# Antibody design against a transglycosylase PUA domain

The target is the PUA domain of tRNA-guanine(15) transglycosylase from Methanococcus maripaludis.

Target sequence: KYRIVIDSSVEEYARAGKSVYSKFVKDCDPELRPFEEVLVVNSDDELLAYGTTILNGRELMEFDYGVAVTLRGGLK

Starting antibody Fv, with heavy (HC) and light (LC) chains each numbered sequentially: VH: QVQLVQSGAEVKKPGASVKVSCKGSGYTFTDHFIHWVRQAPGQRLEWIGEIYPGDGEAKYNQKFKGRVTLTVDISASTAYMELSSLRSEDTAVYYCARMEIGPVPYLDIWGQGTLVTVSS VL: DVVMTQSPLSLPVTPGEPASISCRSSQSLLVSSGLNFLNWYLQKPGQSPQLLIYGASNRASGVPDRFSGSGSGTDFTLKISRVEAEDVGVYYCMQGLKLPITFGQGTKVEIK

The predicted pose of the binder on its target:
């Protein structure tokens, strides 16, 4: 599965299954497409949540707003 | 209920600074961007900048570069906008607004507005 | 900056009649998932702006169903099926895709 790396400041949001803004995406494959299955990790590659992208990889890296991933589960 | 309450009207002379407060209540303050938008008499809405209270990071409209500072006091659930080197064209109603968390970015709750009058 | 252009800028209407407001953006507001980052606000006299429509076509909570939004990409329309006295004010479109966030000029709707 593709990975999306998010900022550590919002780890608790991701673990709780809460949506996070695209602003907090620190890294992802720019070729990601919307509606792709992804793992949400922190900078230490720790699994935080999983779900489906809403934006493509370039949009995720460029935009501040919008939900990066529709989460199906967090690791609380 | 969710609301944003702003500080009262200000009258300033050119060259002065103004600091407008915006207190949020009824929601988790650190979850939402706060945006600042102004409206000069008879003019369209103009975006000033935004701040995310969760990390204190602000971004600004380049039109105001160097004159505006956005800050937050998390313990008081209050955002602040400070505008310096005031000119007569800065006379406007200044609004704070909350951005809803969702796939589409929109401003769902607005403060009541703060009139700032700059006159010599 | 993304330029938002509204027409008409002034729209006198007779109560009970339909109204239509156009908004065009200088860049596409359509993102890869099919969402449009275009919103509509109403500013009633003496009040703060209030959200009417988000994502081009979704009514905000509490907004009457006589308001509808349509369009995609660069061309958007707000329609009021039957204008009521409480609908007077200035309508703005807003784009949330790129900074700085920008608004249209506003369309003043008033009863004639």
């Amino acid at each position: 599965k593709y990975r999306i790396v998010i900022d550590s400041s919002v780890e608790e949001y991701a673990r709780a299954g809460k949506s996070v803004y695209s602003k907090f995406v620190k890294d992802c494959d720019p070729e990601l497409r919307p509606f792709e299955e992804v793992l949400v990790v922190n900078s230490d590659d720790e699994l935080l949540a999983y779900g489906t992208t809403i934006l493509n990889g370039r949009e995720l890296m460029e935009f501040d707003y919008g939900v990066a991933v529709t989460l199906r589960g967090g690791l609380k | 209920q969710v609301q944003l309450v702003q500080s009262g009207a200000e009258v300033k002379k050119p060259g002065a600074s103004v600091k407008v407060s915006c207190k949020g209540s009824g929601y988790t303050f650190t979850d939402h961007f706060i945006h600042w938008v102004r409206q000069a008499p008879g003019q369209r809405l103009e975006w000033i900048g935004e701040i995310y209270p969760g990390d204190g990071e602000a971004k600004y409209n380049q039109k105001f570069k160097g004159r505006v500072t956005l800050t937050v006091d998390i313990s008081a659930s209050t955002a602040y906008m400070e505008l310096s080197s005031l000119r007569s064209e800065d006379t406007a109603v200044y609004y704070c607004a909350r951005m809803e968390i969702g796939p589409v970015p929109y401003l769902d709750i607005w403060g009541q507005g703060t009139l700032v009058t700059v006159s010599s | 900056d993304v330029v938002m252009t509204q027409s008409p800028l002034s729209l006198p209407v007779t109560p009970g009649e339909p109204a239509s407001i156009s908004c065009r953006s200088s860049q596409s507001l359509l993102v890869s998932s099919g969402l449009n980052f275009l919103n509509w606000y109403l500013q009633k006299p003496g009040q703060s702006p209030q959200l009417l429509i988000y994502g081009a076509s979704n009514r905000a909570s509490g907004v009457p169903d006589r308001f509808s939004g349509s369009g995609s990409g660069t061309d958007f329309t707000l329609k009021i099926s039957r204008v009521e006295a409480e609908d007077v004010g200035v309508y703005y479109c807003m784009q949330g895709l790129k900074l700085p966030i920008t608004f249209g000029q506003g369309t003043k709707v008033e009863i004639k």

All structures and changes in binding described here are computed predictions, untested by experiment.

## CDR-L1 beside target N56 and E59

LC S32W ranks lower than the starting design. The serine rests against target P34 and N56 and hydrogen bonds to target E59 and the N56 backbone. Tryptophan cannot be placed reliably, but its large ring may not fit this polar site.

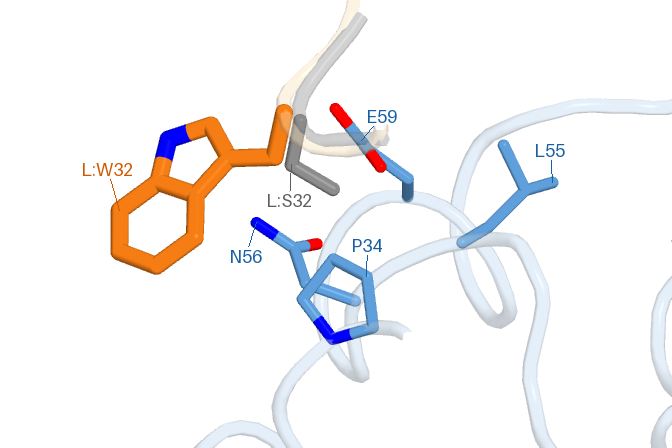
LC S32W, with the old side chain in gray, the new one in orange and target P34, L55, N56 and E59 in blue. In every panel, a dashed line is a polar contact in that particular model; the text follows the consensus of the predictions, so the two can differ.

LC S32R ranks far lower than the start, which remains the incumbent. Arginine could in principle pair with target E59, yet no dependable structure emerges. It may be too long to reproduce serine's close hydrogen bonds.

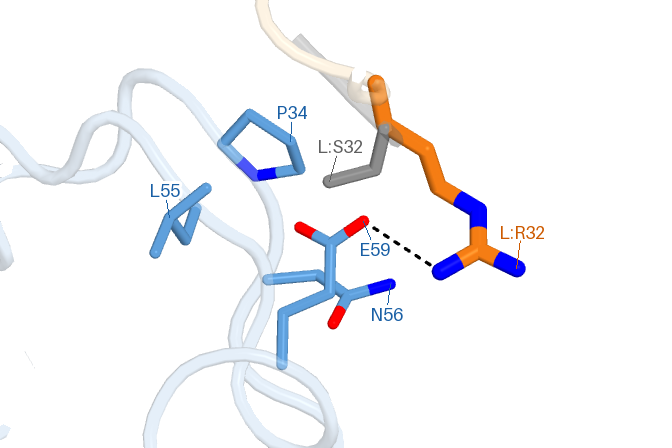
LC S32R beside target P34, L55, N56 and E59.

## Around target F63, D64 and Y65

LC L99A outperforms the start in silico and becomes the incumbent. In CDR-L3, leucine lies against target Y65, whereas alanine only grazes D64 and Y65. Elsewhere, HC E50 is no longer close to the like-charged target D64, and HC D31 gains a salt bridge to target K18, although HC Y52 and E57 lose contact with target K23. The benefit may come from this wider adjustment.

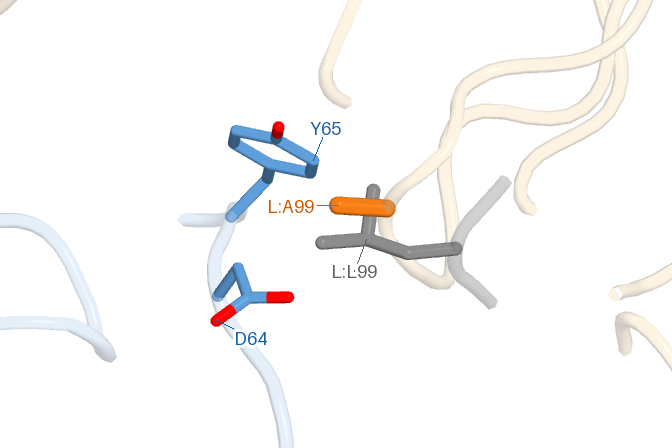
LC L99A with target D64 and Y65.

At the same position, LC A99Y ranks lower than the incumbent. Alanine makes only marginal contact, and the placement of tyrosine is uncertain. With alanine ahead of both leucine and tyrosine, space beside target Y65 appears limited.

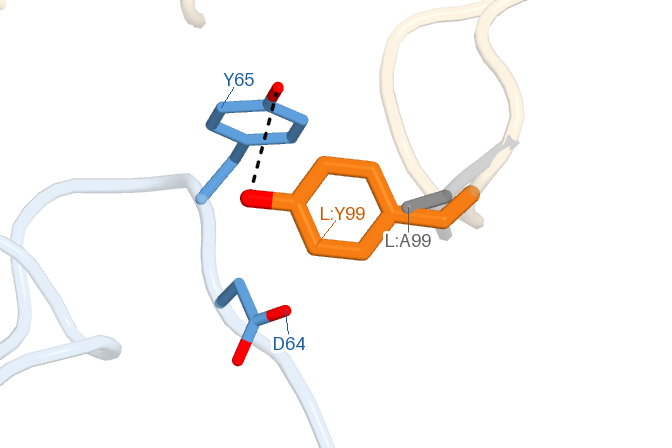
LC A99Y with target D64 and Y65.

The candidate HC E50L + LC V31G underperforms badly in silico. HC E50, in CDR-H2, touches and hydrogen bonds to target Y65, while LC V31, in CDR-L1, meets target L55 and F63. There is no trustworthy model of the pair, but leucine's side chain cannot make that bond and glycine has none to pack. Either mutation, or both, could be responsible.

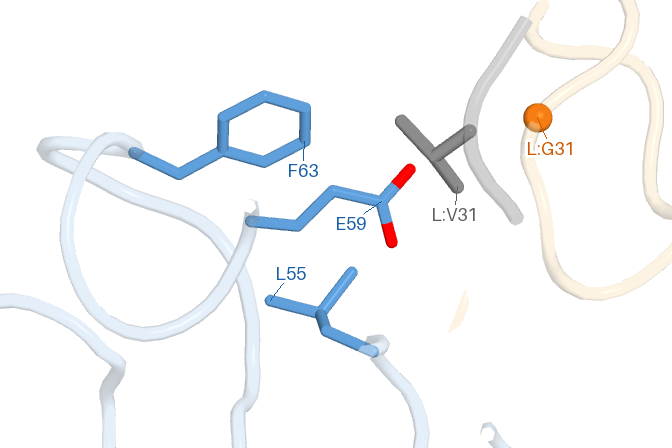
LC V31G near target L55, E59 and F63.

LC L97T ranks about level with the incumbent and is not kept. This CDR-L3 leucine sits against target F63, which threonine scarcely reaches. HC Y52 and E57 regain target K23, while HC D31 loses its salt bridge and HC E50 again approaches target D64. These shifts may offset one another.

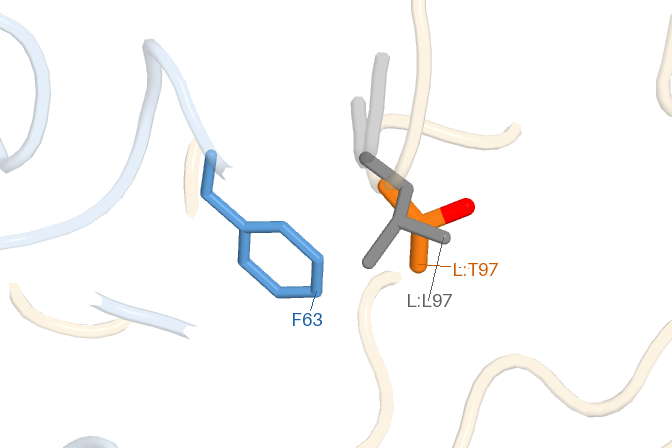
LC L97T next to target F63.

With HC P105N, the design ranks far lower. The CDR-H3 proline fits against target Y65 and G66; where asparagine would sit is unclear. Proline restricts the backbone, so replacing it may cost both a nonpolar contact and the loop's shape.

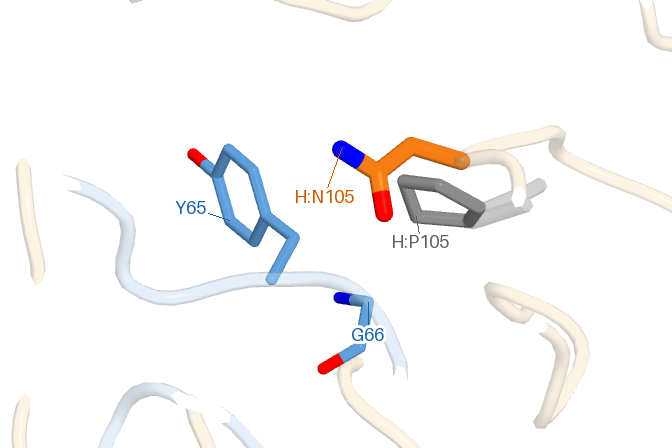
HC P105N beside target Y65 and G66.

## The heavy chain at target Y21

HC I101S leaves the ranking essentially unchanged, so isoleucine stays. Both residues contact target Y21 from CDR-H3. Backbone hydrogen bonds from HC M99 to target Y21 and from HC G102 to target V67 disappear, while HC D31 gains one to Y21 and HC E57 pairs with target K23. A large hydrophobic side chain seems dispensable here.

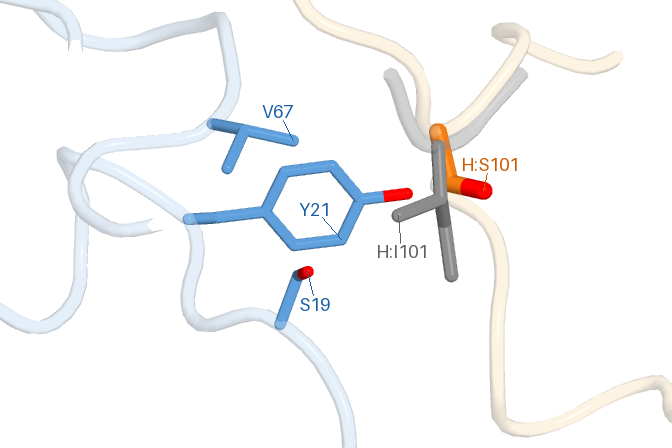
HC I101S with target S19, Y21 and V67.

HC F33W underperforms the incumbent in silico. The CDR-H1 phenylalanine spans target Y21, K23 and Y65, whereas tryptophan meets Y13, Y21 and F24. HC E50 also loses its hold on target Y65, and HC Y52 leaves target Y21. The larger ring probably disturbs the arrangement around these two target tyrosines.

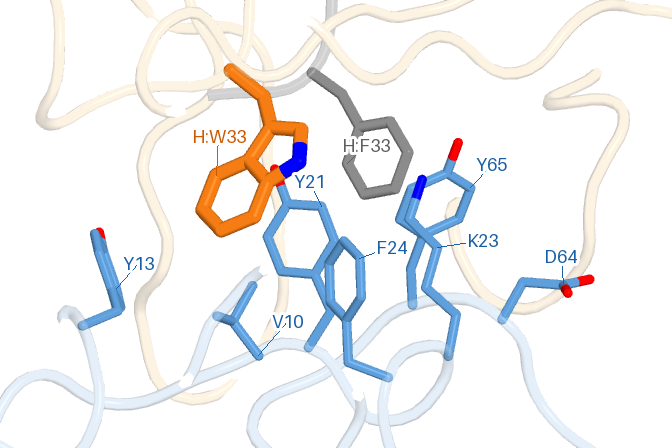
HC F33W among target residues including Y13, Y21, K23, F24 and Y65.

## CDR-L1 at target F35 and I54

LC S33M ranks lower than the incumbent. Serine nestles against target F35 and I54 and hydrogen bonds to the I54 backbone. Methionine yields no reliable structure, but its side chain cannot donate that bond and may be too long.

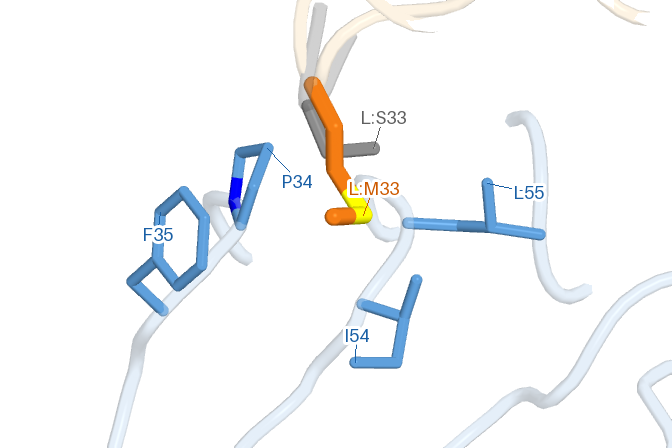
LC S33M near target P34, F35, I54 and L55.

LC S33A also ranks lower. Alanine preserves the packing against target F35 and I54 but loses the hydrogen bond. Taken together, the two substitutions suggest that the hydroxyl matters, although with alanine other contacts shift too, including loss of the bond between HC G102 and target V67.

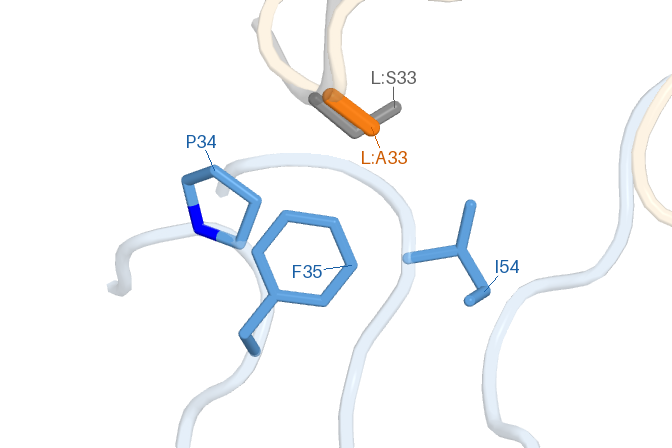
LC S33A near target P34, F35 and I54.

## CDR-H1, CDR-L1 and CDR-H2 along the flanks

HC D31L + LC S32H ranks far higher, and both mutations join LC L99A in the incumbent. At HC 31, leucine trades a hydrogen bond to target Y13 and a salt bridge to target K18 for packing against both. At LC 32, histidine gives up target P34 but packs against and hydrogen bonds to both N56 and E59. Its compact polar ring may suit a site that disfavors tryptophan and arginine.

Among other shifts, HC T28 bonds to target K18 and HC E57 regains target K23, while LC S33 loses its bond to target I54, so that bond is not indispensable. Neither mutation is tested alone, and the gain belongs to the pair.

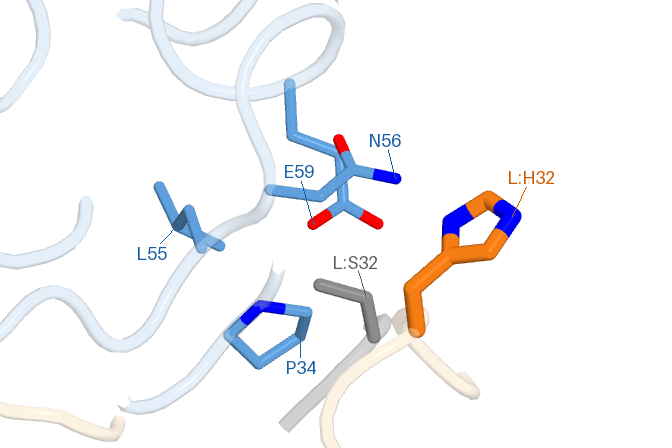
LC S32H with target P34, L55, N56 and E59.

In silico, HC Y52F underperforms the new incumbent by a wide margin. The CDR-H2 ring still contacts target Y21 and F24 and adds K23, so local contacts do not explain the drop. Removing the hydroxyl may act indirectly through CDR-H1, where HC T28 and L31 lose target K18 and HC T30 loses its hydrogen bond to target Y13.

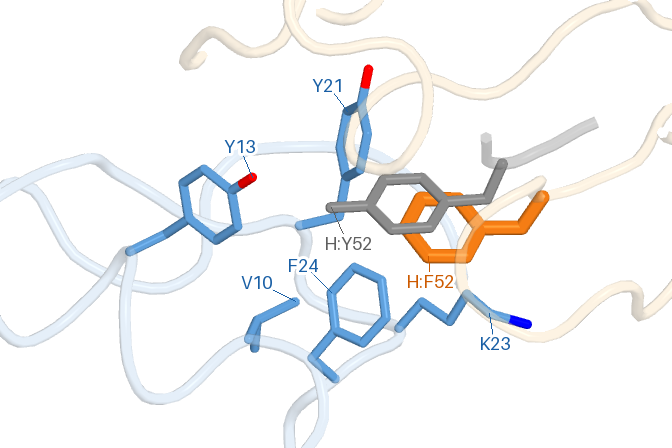
HC Y52F among target V10, Y13, Y21, K23 and F24.

HC L31E ranks slightly higher and becomes the incumbent. Glutamate retains leucine's packing against target Y13 and K18 and adds a salt bridge to K18, plausibly combining what leucine and aspartate each offer. HC T28 loses its hydrogen bond to that lysine, which may limit the gain.

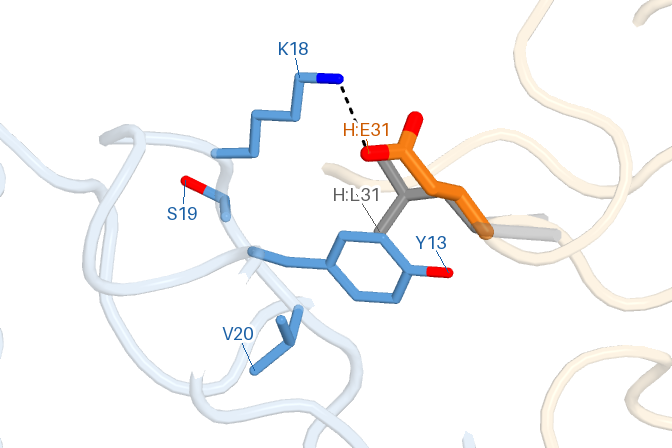
HC L31E beside target Y13, K18, S19 and V20.

## The whole interface

The best design carries HC D31E + LC S32H + LC L99A. It ranks far higher than the start, and its interface is predicted with confidence.

Final sequence: VH: QVQLVQSGAEVKKPGASVKVSCKGSGYTFTEHFIHWVRQAPGQRLEWIGEIYPGDGEAKYNQKFKGRVTLTVDISASTAYMELSSLRSEDTAVYYCARMEIGPVPYLDIWGQGTLVTVSS VL: DVVMTQSPLSLPVTPGEPASISCRSSQSLLVHSGLNFLNWYLQKPGQSPQLLIYGASNRASGVPDRFSGSGSGTDFTLKISRVEAEDVGVYYCMQGLKAPITFGQGTKVEIK

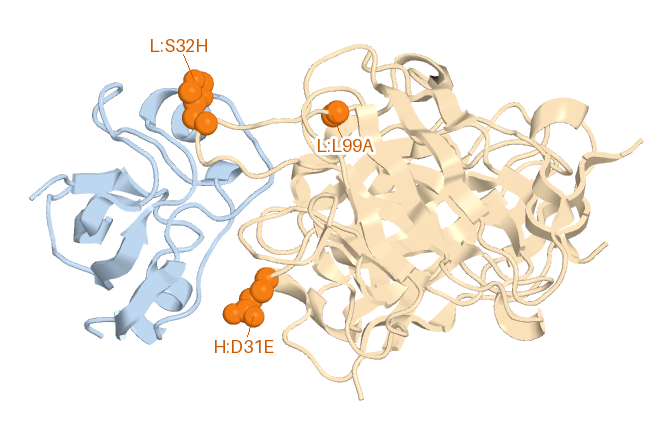
The final complex, with the target in pale blue, the binder in pale orange and the side chains that differ from the start as orange spheres.

The modelled interface centers on target Y21 and Y65. Here the predictions favor phenylalanine over tryptophan at HC 33, tyrosine over phenylalanine at HC 52, proline at HC 105 and a small residue at LC 99. They also disfavor replacing HC E50 and LC V31 together. HC 101 and LC 97 each tolerate the smaller polar residue tried.

On the flanks, the predictions favor glutamate at HC 31 for target Y13 and K18, and serine at LC 33 against target F35 and I54. At LC 32 they favor a compact hydrogen-bonding residue facing target N56 and E59, with histidine supported only as part of a pair. HC D55 and E57 pair with target K23, and HC K59 with target D64, though none of these is varied. For better predicted binding, avoid tryptophan or arginine at LC 32, methionine or alanine at LC 33, and bulk at LC 99.